Designing a nanobody against EACC1

The target is effector-associated constant component EACC1 from Amycolatopsis, possibly a single domain of it: MSDSEPTLELRVHRGGNAVLTERLTRELYAELNEFEDVVMRYAPPAPPGENSKSAVADAVTLWAFLSTAATVTGTVLVQAIKTWAEAKRCTVRLTIGDAEIELPQGLDDAQERVIVKLLEERRS

The starting binder is a nanobody (VHH): QVQLVESGGGLVQPGRSLRLSCAASGYSGIIKIMAWYRQAPGKQRELVASITSGGNTAYADSVKGRFTISRDNGKNTVYLQMNSLKPEDTAVYYCNVDFDGYWGQGTQVTVSS

In silico complex, binder last:
């Protein structure tokens, strides 16, 4: 039997600096894992020979799991990630099913509502 | 590694009750989410109920009003009280914690006249 799919995936990006990116990734993990109702994991590494984009080796993907029983909302989670990314002067790419967005840039109220709806639909 | 031991299954007549238990051991932190899943022959495993460490719950529509999930945080144990059992509830029941990839052997529940 296999693991559940995560509610969302997260990747931190900071200007091609692999050491800083790795540190920020650990910090984001810790930040989000402080939510009582959010389970955080590091995604398993891609299998050898898997076709991936050339920069993937420098970025660790985080998985976040939200239960349908959890009290944390998609709105609270998205805003927490956005606020954290602003404070750290980095970009966090969120993947929610087939959708990708980057925080903190370019997220207006309409886009936020769409992303939060996707998150709420994927809760398990 | 977390170990999960499910118990309390059995063969019962429709309309009767069963209480399932699952003890989680080998876990070093607070378990945030505990859940019950079930799998009937030829079907995919489905979520039955979940409970957070703070006591918030969610249920599959098919069991609402009949099943109650609870947990004892001191023992890292989750329970499923199953009332008004129906033949459709026949399945192997598994517990899971924090969306872990490990699954125990489960406990068989059979509801049959």
């Amino acid at each position: 039997m296999s693991d559940s799919e995560p509610t969302l995936e997260l990747r931190v990006h900071r200007g091609g600096n692999a050491v800083l990116t790795e540190r920020l990734t650990r910090e984001l993990y810790a930040e989000l894992n402080e939510f009582e109702d959010v389970v955080m994991r590091y995604a398993p590494p891609a299998p050898p020979g898997e076709n991936s984009k050339s920069a993937v080796a420098d970025a660790v993907t985080l998985w976040a799991f939200l239960s349908t029983a959890a009290t944390v909302t998609g709105t609270v989670l998205v805003q927490a990630i956005k606020t954290w990314a602003e404070a750290k002067r980095c970009t966090v790419r969120l993947t929610i099913g087939d959708a990708e967005i980057e925080l903190p840039q370019g997220l207006d109220d309409a886009q936020e509502r769409v992303i939060v709806k996707l998150l709420e639909e994927r809760r398990s | 590694q977390v170990q999960l031991v499910e118990s309390g299954g059995g063969l019962v007549q429709p309309g009767r009750s069963l209480r399932l238990s699952c003890a989680a051991s080998g876990y070093s932190g607070i378990i945030k989410i505990m859940a019950w899943y079930r799998q009937a022959p030829g079907k995919q495993r489905e979520l039955v109920a979940s409970i957070t460490s703070g006591g918030n719950t969610a249920y599959a529509d098919s069991v609402k009003g009949r099943f109650t999930i609870s947990r004892d945080n001191g023992k890292n144990t989750v329970y499923l009280q199953m009332n008004s059992l129906k033949p459709e509830d026949t399945a192997v029941y598994y517990c899971n914690v924090d969306f872990d990839g490990y699954w125990g052997q489960g406990t068989q529940v059979t509801v049959s006249s």

Residues are numbered sequentially along each chain, not by an antibody scheme. The site on the target spans N33 in a helix, the acidic loop from F35 to V38, the strand residues V39, R41 and F65, the loop from L66 to T71, and S124 at the chain's end. The binder's CDR1 reaches the stretch from N33 to V39, CDR2 lies mainly along the S67 loop, and CDR3 rests on the strands. Every structure and outcome here is a computed prediction, with no binding measurement behind it. Each mutant is made from the running best and compared with it.

In CDR2, the binder's N56 rests against the target's T71. Is binding gained or reduced with N56I? It is predicted to be sharply reduced, and the starting design remains the running best. The mutant has no reliable pose, so its contacts are unknown. A branched, greasy side chain may suit this edge of the site less well than a polar amide.

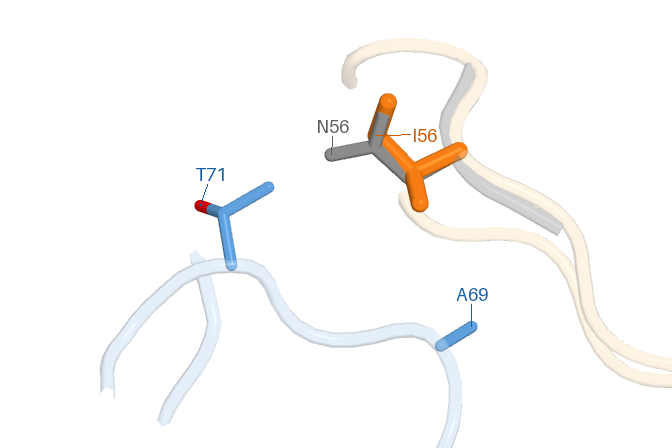
N56I laid onto the earlier pose near target A69 and T71, with the old side chain gray, the new one orange and the target's residues blue. Here and below, any dashes link polar atoms that lie close in one sampled model; some don't hold up in repeat predictions, and the text doesn't count them.

F99, in the binder's CDR3, packs against the target's V39, F65, S67 and S124, and its backbone hydrogen-bonds to R41. How does F99Y affect recognition of the target? Predicted recognition improves, and this mutant becomes the running best. Y99 keeps those contacts and adds a hydrogen bond to the backbone of target S67, although binder S50 loses its own bond to S67. Tyrosine probably works because it preserves the ring while offering a hydroxyl to the neighbouring loop.

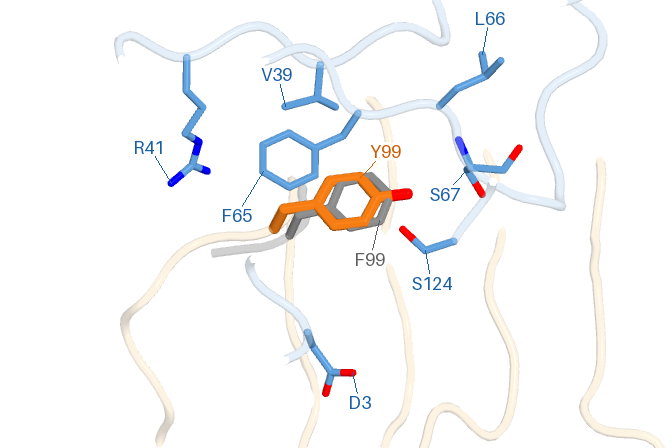
F99Y among target V39, R41, F65, S67 and S124.

The binder's K32, in CDR1, hydrogen-bonds to target N33 and to the backbones of N33, F35 and V38, while lying against E36 and V39. Binder S53 in CDR2 only grazes E36, and D98 in CDR3 packs on V39 and bonds through its backbone to R41. Does K32V+S53H+D98P hold onto the target as well as before? No, it is predicted to hold far less well, with no dependable pose, and is dropped. Valine cannot make lysine's side-chain hydrogen bonds, and proline constrains the backbone, but the blame cannot be divided among the swaps.

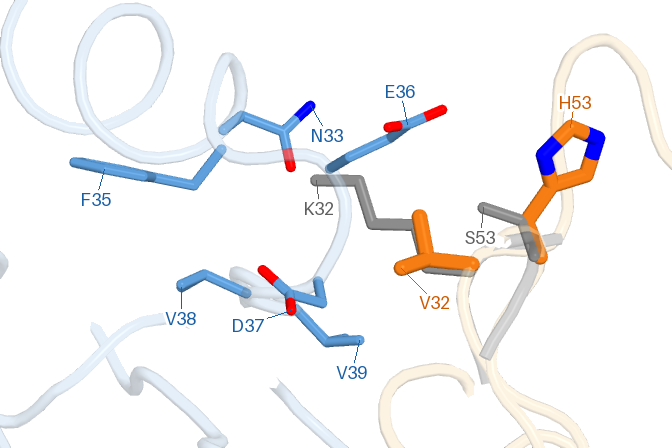
K32V and S53H laid onto the earlier pose, beside target N33 and F35 to V39.

K32L+I33T+D98V changes the same K32 and D98, along with the binder's I33, a CDR1 residue that leans on target S67. Is binding gained or reduced? The prediction is a steep reduction, with no trustworthy pose, so the running best stands. Leucine is nonpolar where lysine offers a charged amine to the target's backbone. That is a plausible cost, though either companion swap could matter too.

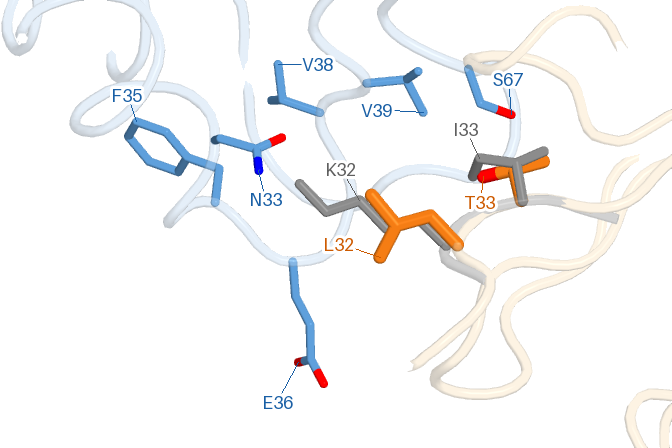
K32L and I33T laid onto the earlier pose, near target N33, F35, E36, V38, V39 and S67.

The binder's Y99 now covers target V39, F65, S67 and S124, with hydrogen bonds to R41 and the S67 backbone. What does Y99I do to recognition? Modelled recognition suffers badly, no convincing pose emerges, and tyrosine stays. Isoleucine is hydrophobic but shorter and branched, which suggests that this patch needs the reach and flat face of an aromatic ring.

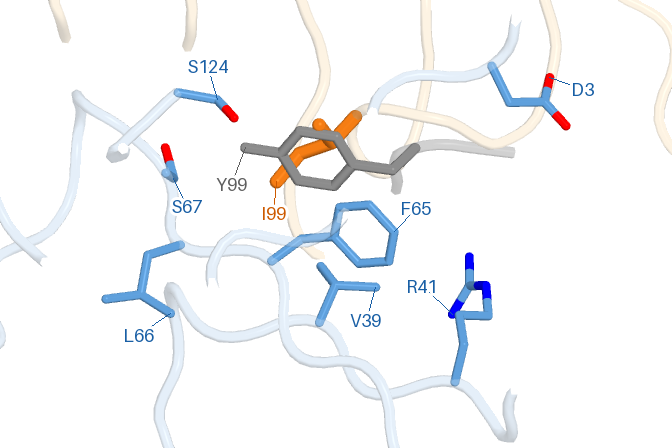
Y99I with target V39, R41, F65, S67 and S124.

S50, in the binder's CDR2, only brushes target S67, T68 and A69. Does S50D keep as good a grip? No, the predicted grip is much weaker, and the swap is left behind. Yet D50 hydrogen-bonds to S67, T68 and the T68 backbone, binder G54 gains a backbone bond to E36, and binder N56 packs on A69. Meanwhile Y99 loses its bond to the S67 backbone. That loss, along with the cost of stripping water from a charged group, may outweigh the new bonds.

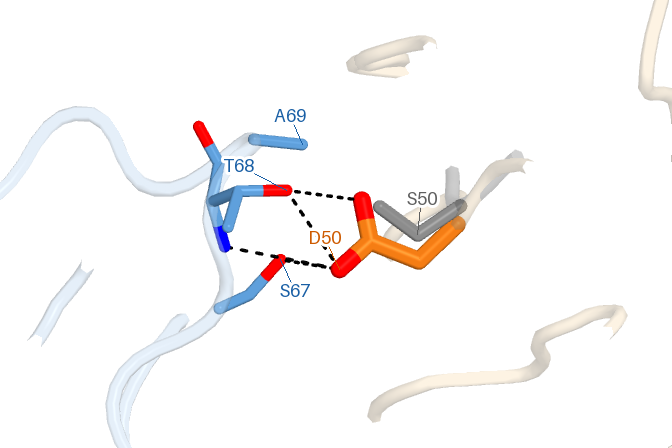
S50D beside target S67, T68 and A69.

I33L+S50D+D98E pairs that aspartate with swaps at the binder's I33, which touches target S67, and D98, which meets V39 and R41. Does binding rise or fall? It is predicted to fall a long way, with no reliable pose, and none of the swaps is kept. S50D is harmful alone and could be enough to explain this, so little can be said about leucine at 33.

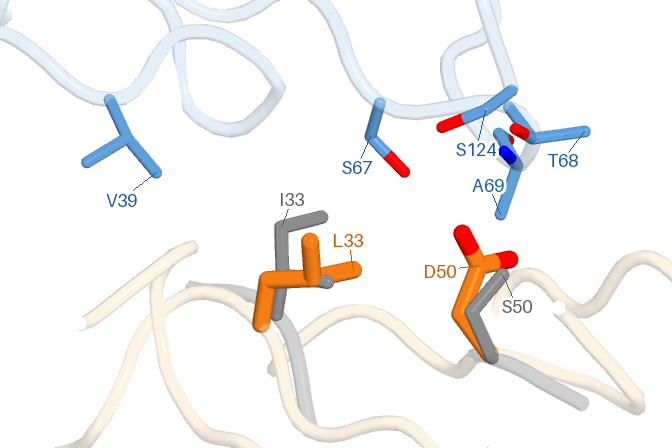
S50D and I33L near target V39, S67, T68, A69 and S124.

In CDR2, the binder's T52 packs against target A69, and N56 at this point barely reaches A69 and T71. K32 still bonds to the N33 to V38 stretch. How well does K32H+T52R+N56A recognise the target? Far less well, by prediction, and the running best is unchanged. With no settled pose, the cause is open: histidine lacks lysine's reach, arginine may crowd the A69 loop, and alanine removes a polar group.

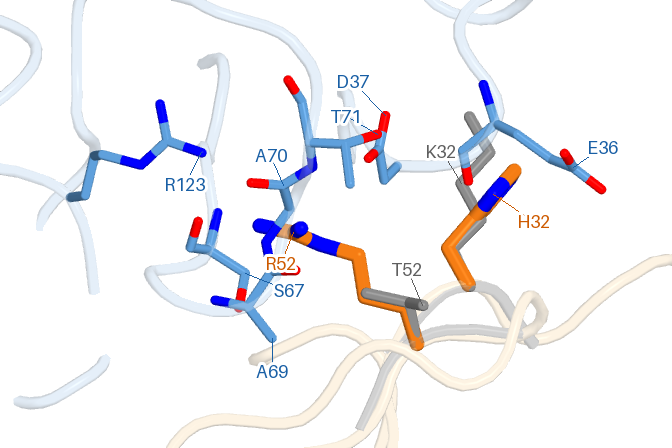
K32H and T52R laid onto the earlier pose, near target E36, D37, S67 and A69 to T71.

The binder's S53 makes only glancing contact with target E36. Does S53R hold on as well as the running best? Yes, it is predicted to hold even better, and it takes over as the running best. R53 has no steady contact with the target, though binder Y99 now also packs on target S4. A positive charge near the acidic E36 and D37 may help at a distance, but no direct contact by the arginine explains the gain.

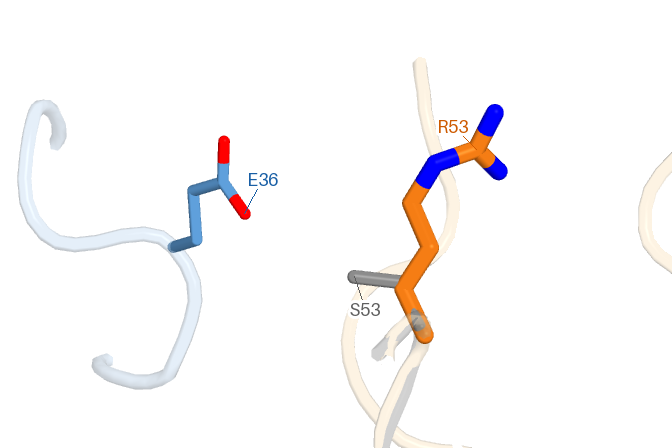
S53R with target E36.

The binder's T52 now lies against both D37 and A69 of the target. Is binding gained or reduced with T52I? Computed binding is greatly reduced, and threonine stays. I52 touches the same residues, so the contacts do not account for the drop. Perhaps a small polar side chain is more comfortable beside the charged D37 than a larger greasy one.

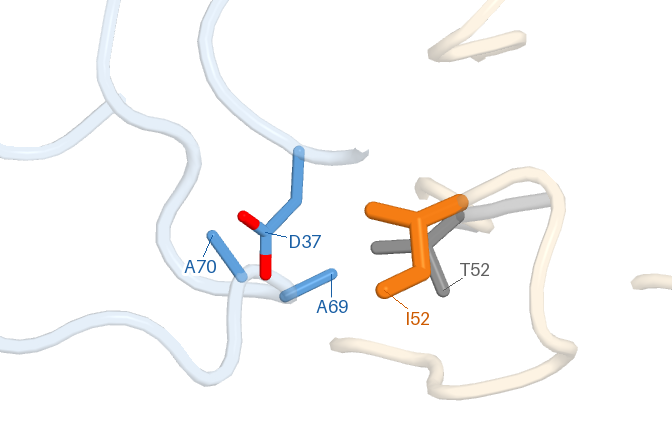
T52I beside target D37, A69 and A70.

In the binder's CDR3, D98 meets target V39 and R41, and D100 just skims R41. Between them, Y99 packs on S4, V39, F65, S67 and S124 and bonds to the backbones of S67 and S124. What happens to recognition with D98N+Y99F+D100S? It is predicted to suffer heavily, with no credible pose, and the mutant is discarded. Phenylalanine has already ranked below tyrosine here, and removing the negative charges near R41 may add to the cost.

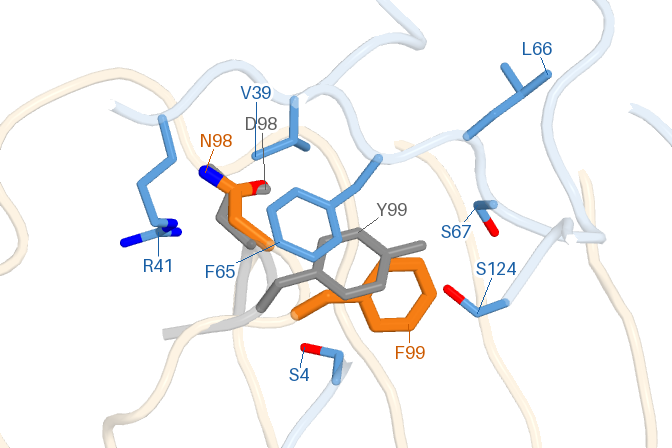
Y99F and D98N laid onto the earlier pose, among target S4, V39, R41, F65, S67 and S124.

A58, in the binder's CDR2, sits against target T68 and A69, while K32 and D98 hold their usual places on either side of the contact with V39. Does K32T+A58K+D98M hold on as well as before? No, the expected hold is far weaker, no pose is dependable, and the running best stands. Threonine is probably too short to replace lysine's bonds, and lysine may be too long at 58, though no swap is isolated.

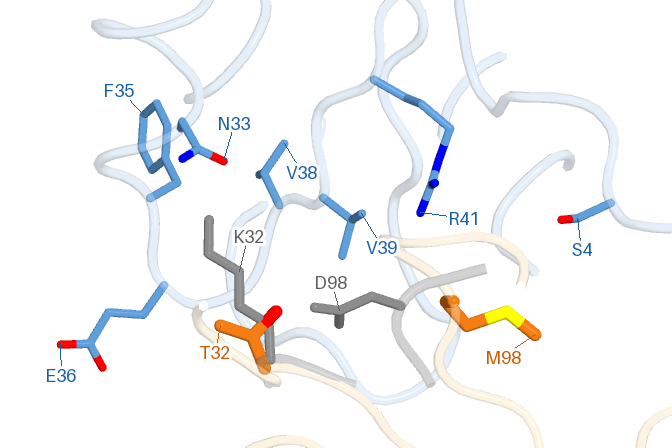
K32T and D98M laid onto the earlier pose, near target N33, F35, E36, V38, V39 and R41.

The binder's N56 is again resting on target T71. Is binding gained or reduced with N56D? Predicted binding is reduced, though less drastically than with isoleucine, and asparagine stays. D56 puts a negative charge close to target D37, and binder Y99 loses touch with S4. Since aspartate and asparagine have nearly the same shape, repulsion is the likely reason.

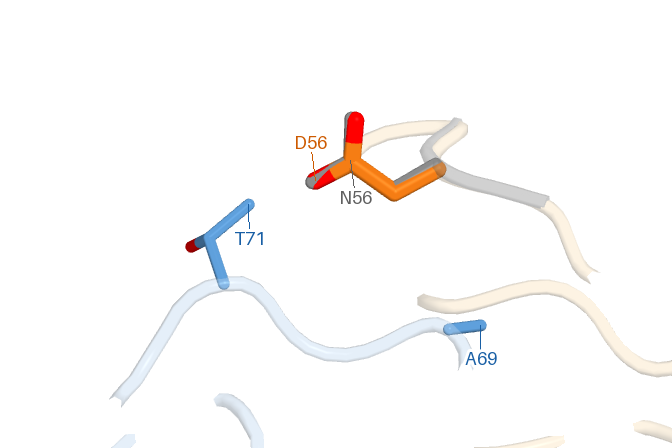
N56D near target A69 and T71.

The binder's D98 packs on target V39 and makes a backbone hydrogen bond to R41. How does D98E, a side chain longer by one carbon, affect recognition? Predicted recognition worsens greatly, and aspartate is retained. E98 keeps both contacts, and binder R53 even gains packing and a salt bridge with E36, while binder N56 comes away from T71. These changes do not clearly explain so large a drop, but keeping the charge is evidently not enough.

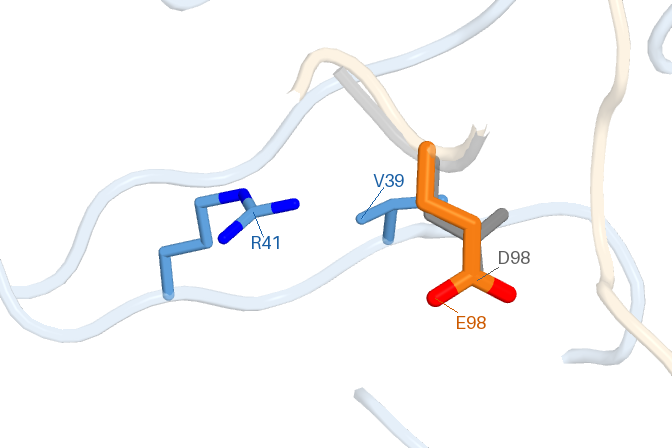
D98E with target V39 and R41.

The binder's G54 in CDR2 has no steady target contact, A58 packs against target T68 and A69, and G101 in CDR3 barely reaches D3. Does G54A+A58S+G101P hold the target as well as before? Yes, and by prediction even better, so all three swaps join the running best. S58 keeps its packing and adds a hydrogen bond to T68. A54 still has no steady contact, and P101 only brushes S4 and R41. Binder S50 regains its bond to S67, while Y99 loses S4. The new hydroxyl may help, as may stiffer loops once the glycines are replaced, but the credit belongs to the set.

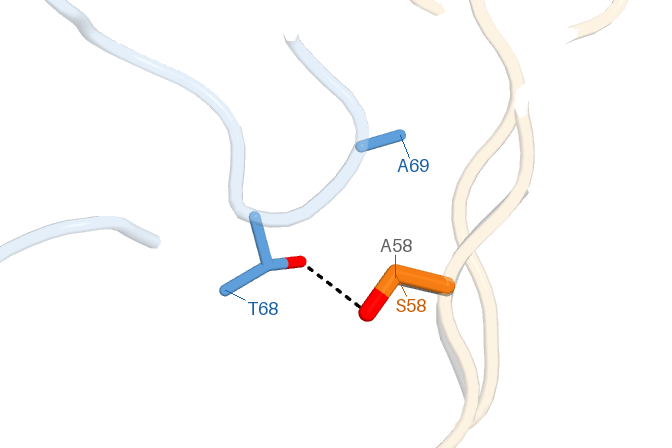
A58S beside target T68 and A69.

The binder's S50 now hydrogen-bonds to target S67 and T68, T57 in CDR2 grazes A69, and K32 keeps its bonds to N33, F35 and V38. Is binding gained or reduced with K32R+S50Q+T57G? It is predicted to be much reduced, with no reliable pose, and the swaps are dropped. Arginine keeps the charge but has a broader tip, glutamine may crowd the S67 loop, and glycine may loosen CDR2. Any of them could be responsible.

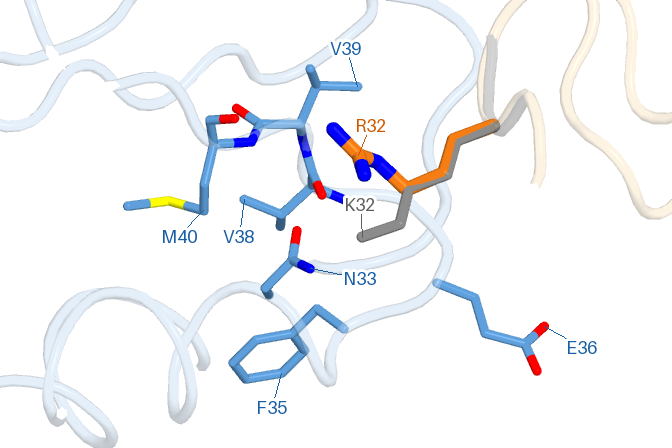
K32R laid onto the earlier pose, beside target N33, F35, E36, V38, V39 and M40.

The best design overall carries S53R+G54A+A58S+F99Y+G101P and is predicted to bind far better than the start: QVQLVESGGGLVQPGRSLRLSCAASGYSGIIKIMAWYRQAPGKQRELVASITRAGNTSYADSVKGRFTISRDNGKNTVYLQMNSLKPEDTAVYYCNVDYDPYWGQGTQVTVSS

Its interface is modelled with confidence. It also includes a salt bridge from binder D100 to target R41, and the framework reaches target D3 through a salt bridge from R45 and a hydrogen bond and packing from W103.

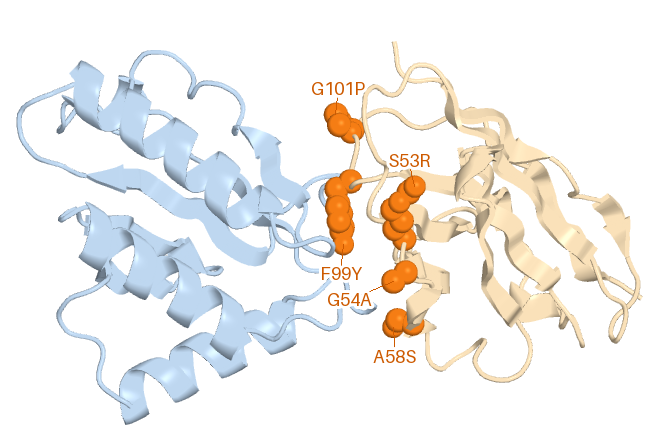
The final complex, with the target pale blue, the binder pale orange and the side chains that differ from the start as orange spheres.

The predictions favor an aromatic ring at binder position 99, preferably tyrosine, covering target V39 and F65 and bonding to the nearby backbone. Beside it they favor aspartate at 98, where even glutamate does badly. They also favor keeping K32 against the target's N33 to V38 backbone: every mutant that replaces it fares far worse, although each carries other swaps too.

Along the target's S67 to T71 loop, the predictions favor small, neutral, polar side chains: S50, T52, N56 and S58, the last supported only together with A54 and P101. Arginine is favored at 53, near the acidic loop. The choices to avoid are isoleucine at 52, 56 or 99 and a negative charge at 50 or 56. An added hydrogen bond or salt bridge does not by itself make a better predicted binder to this target.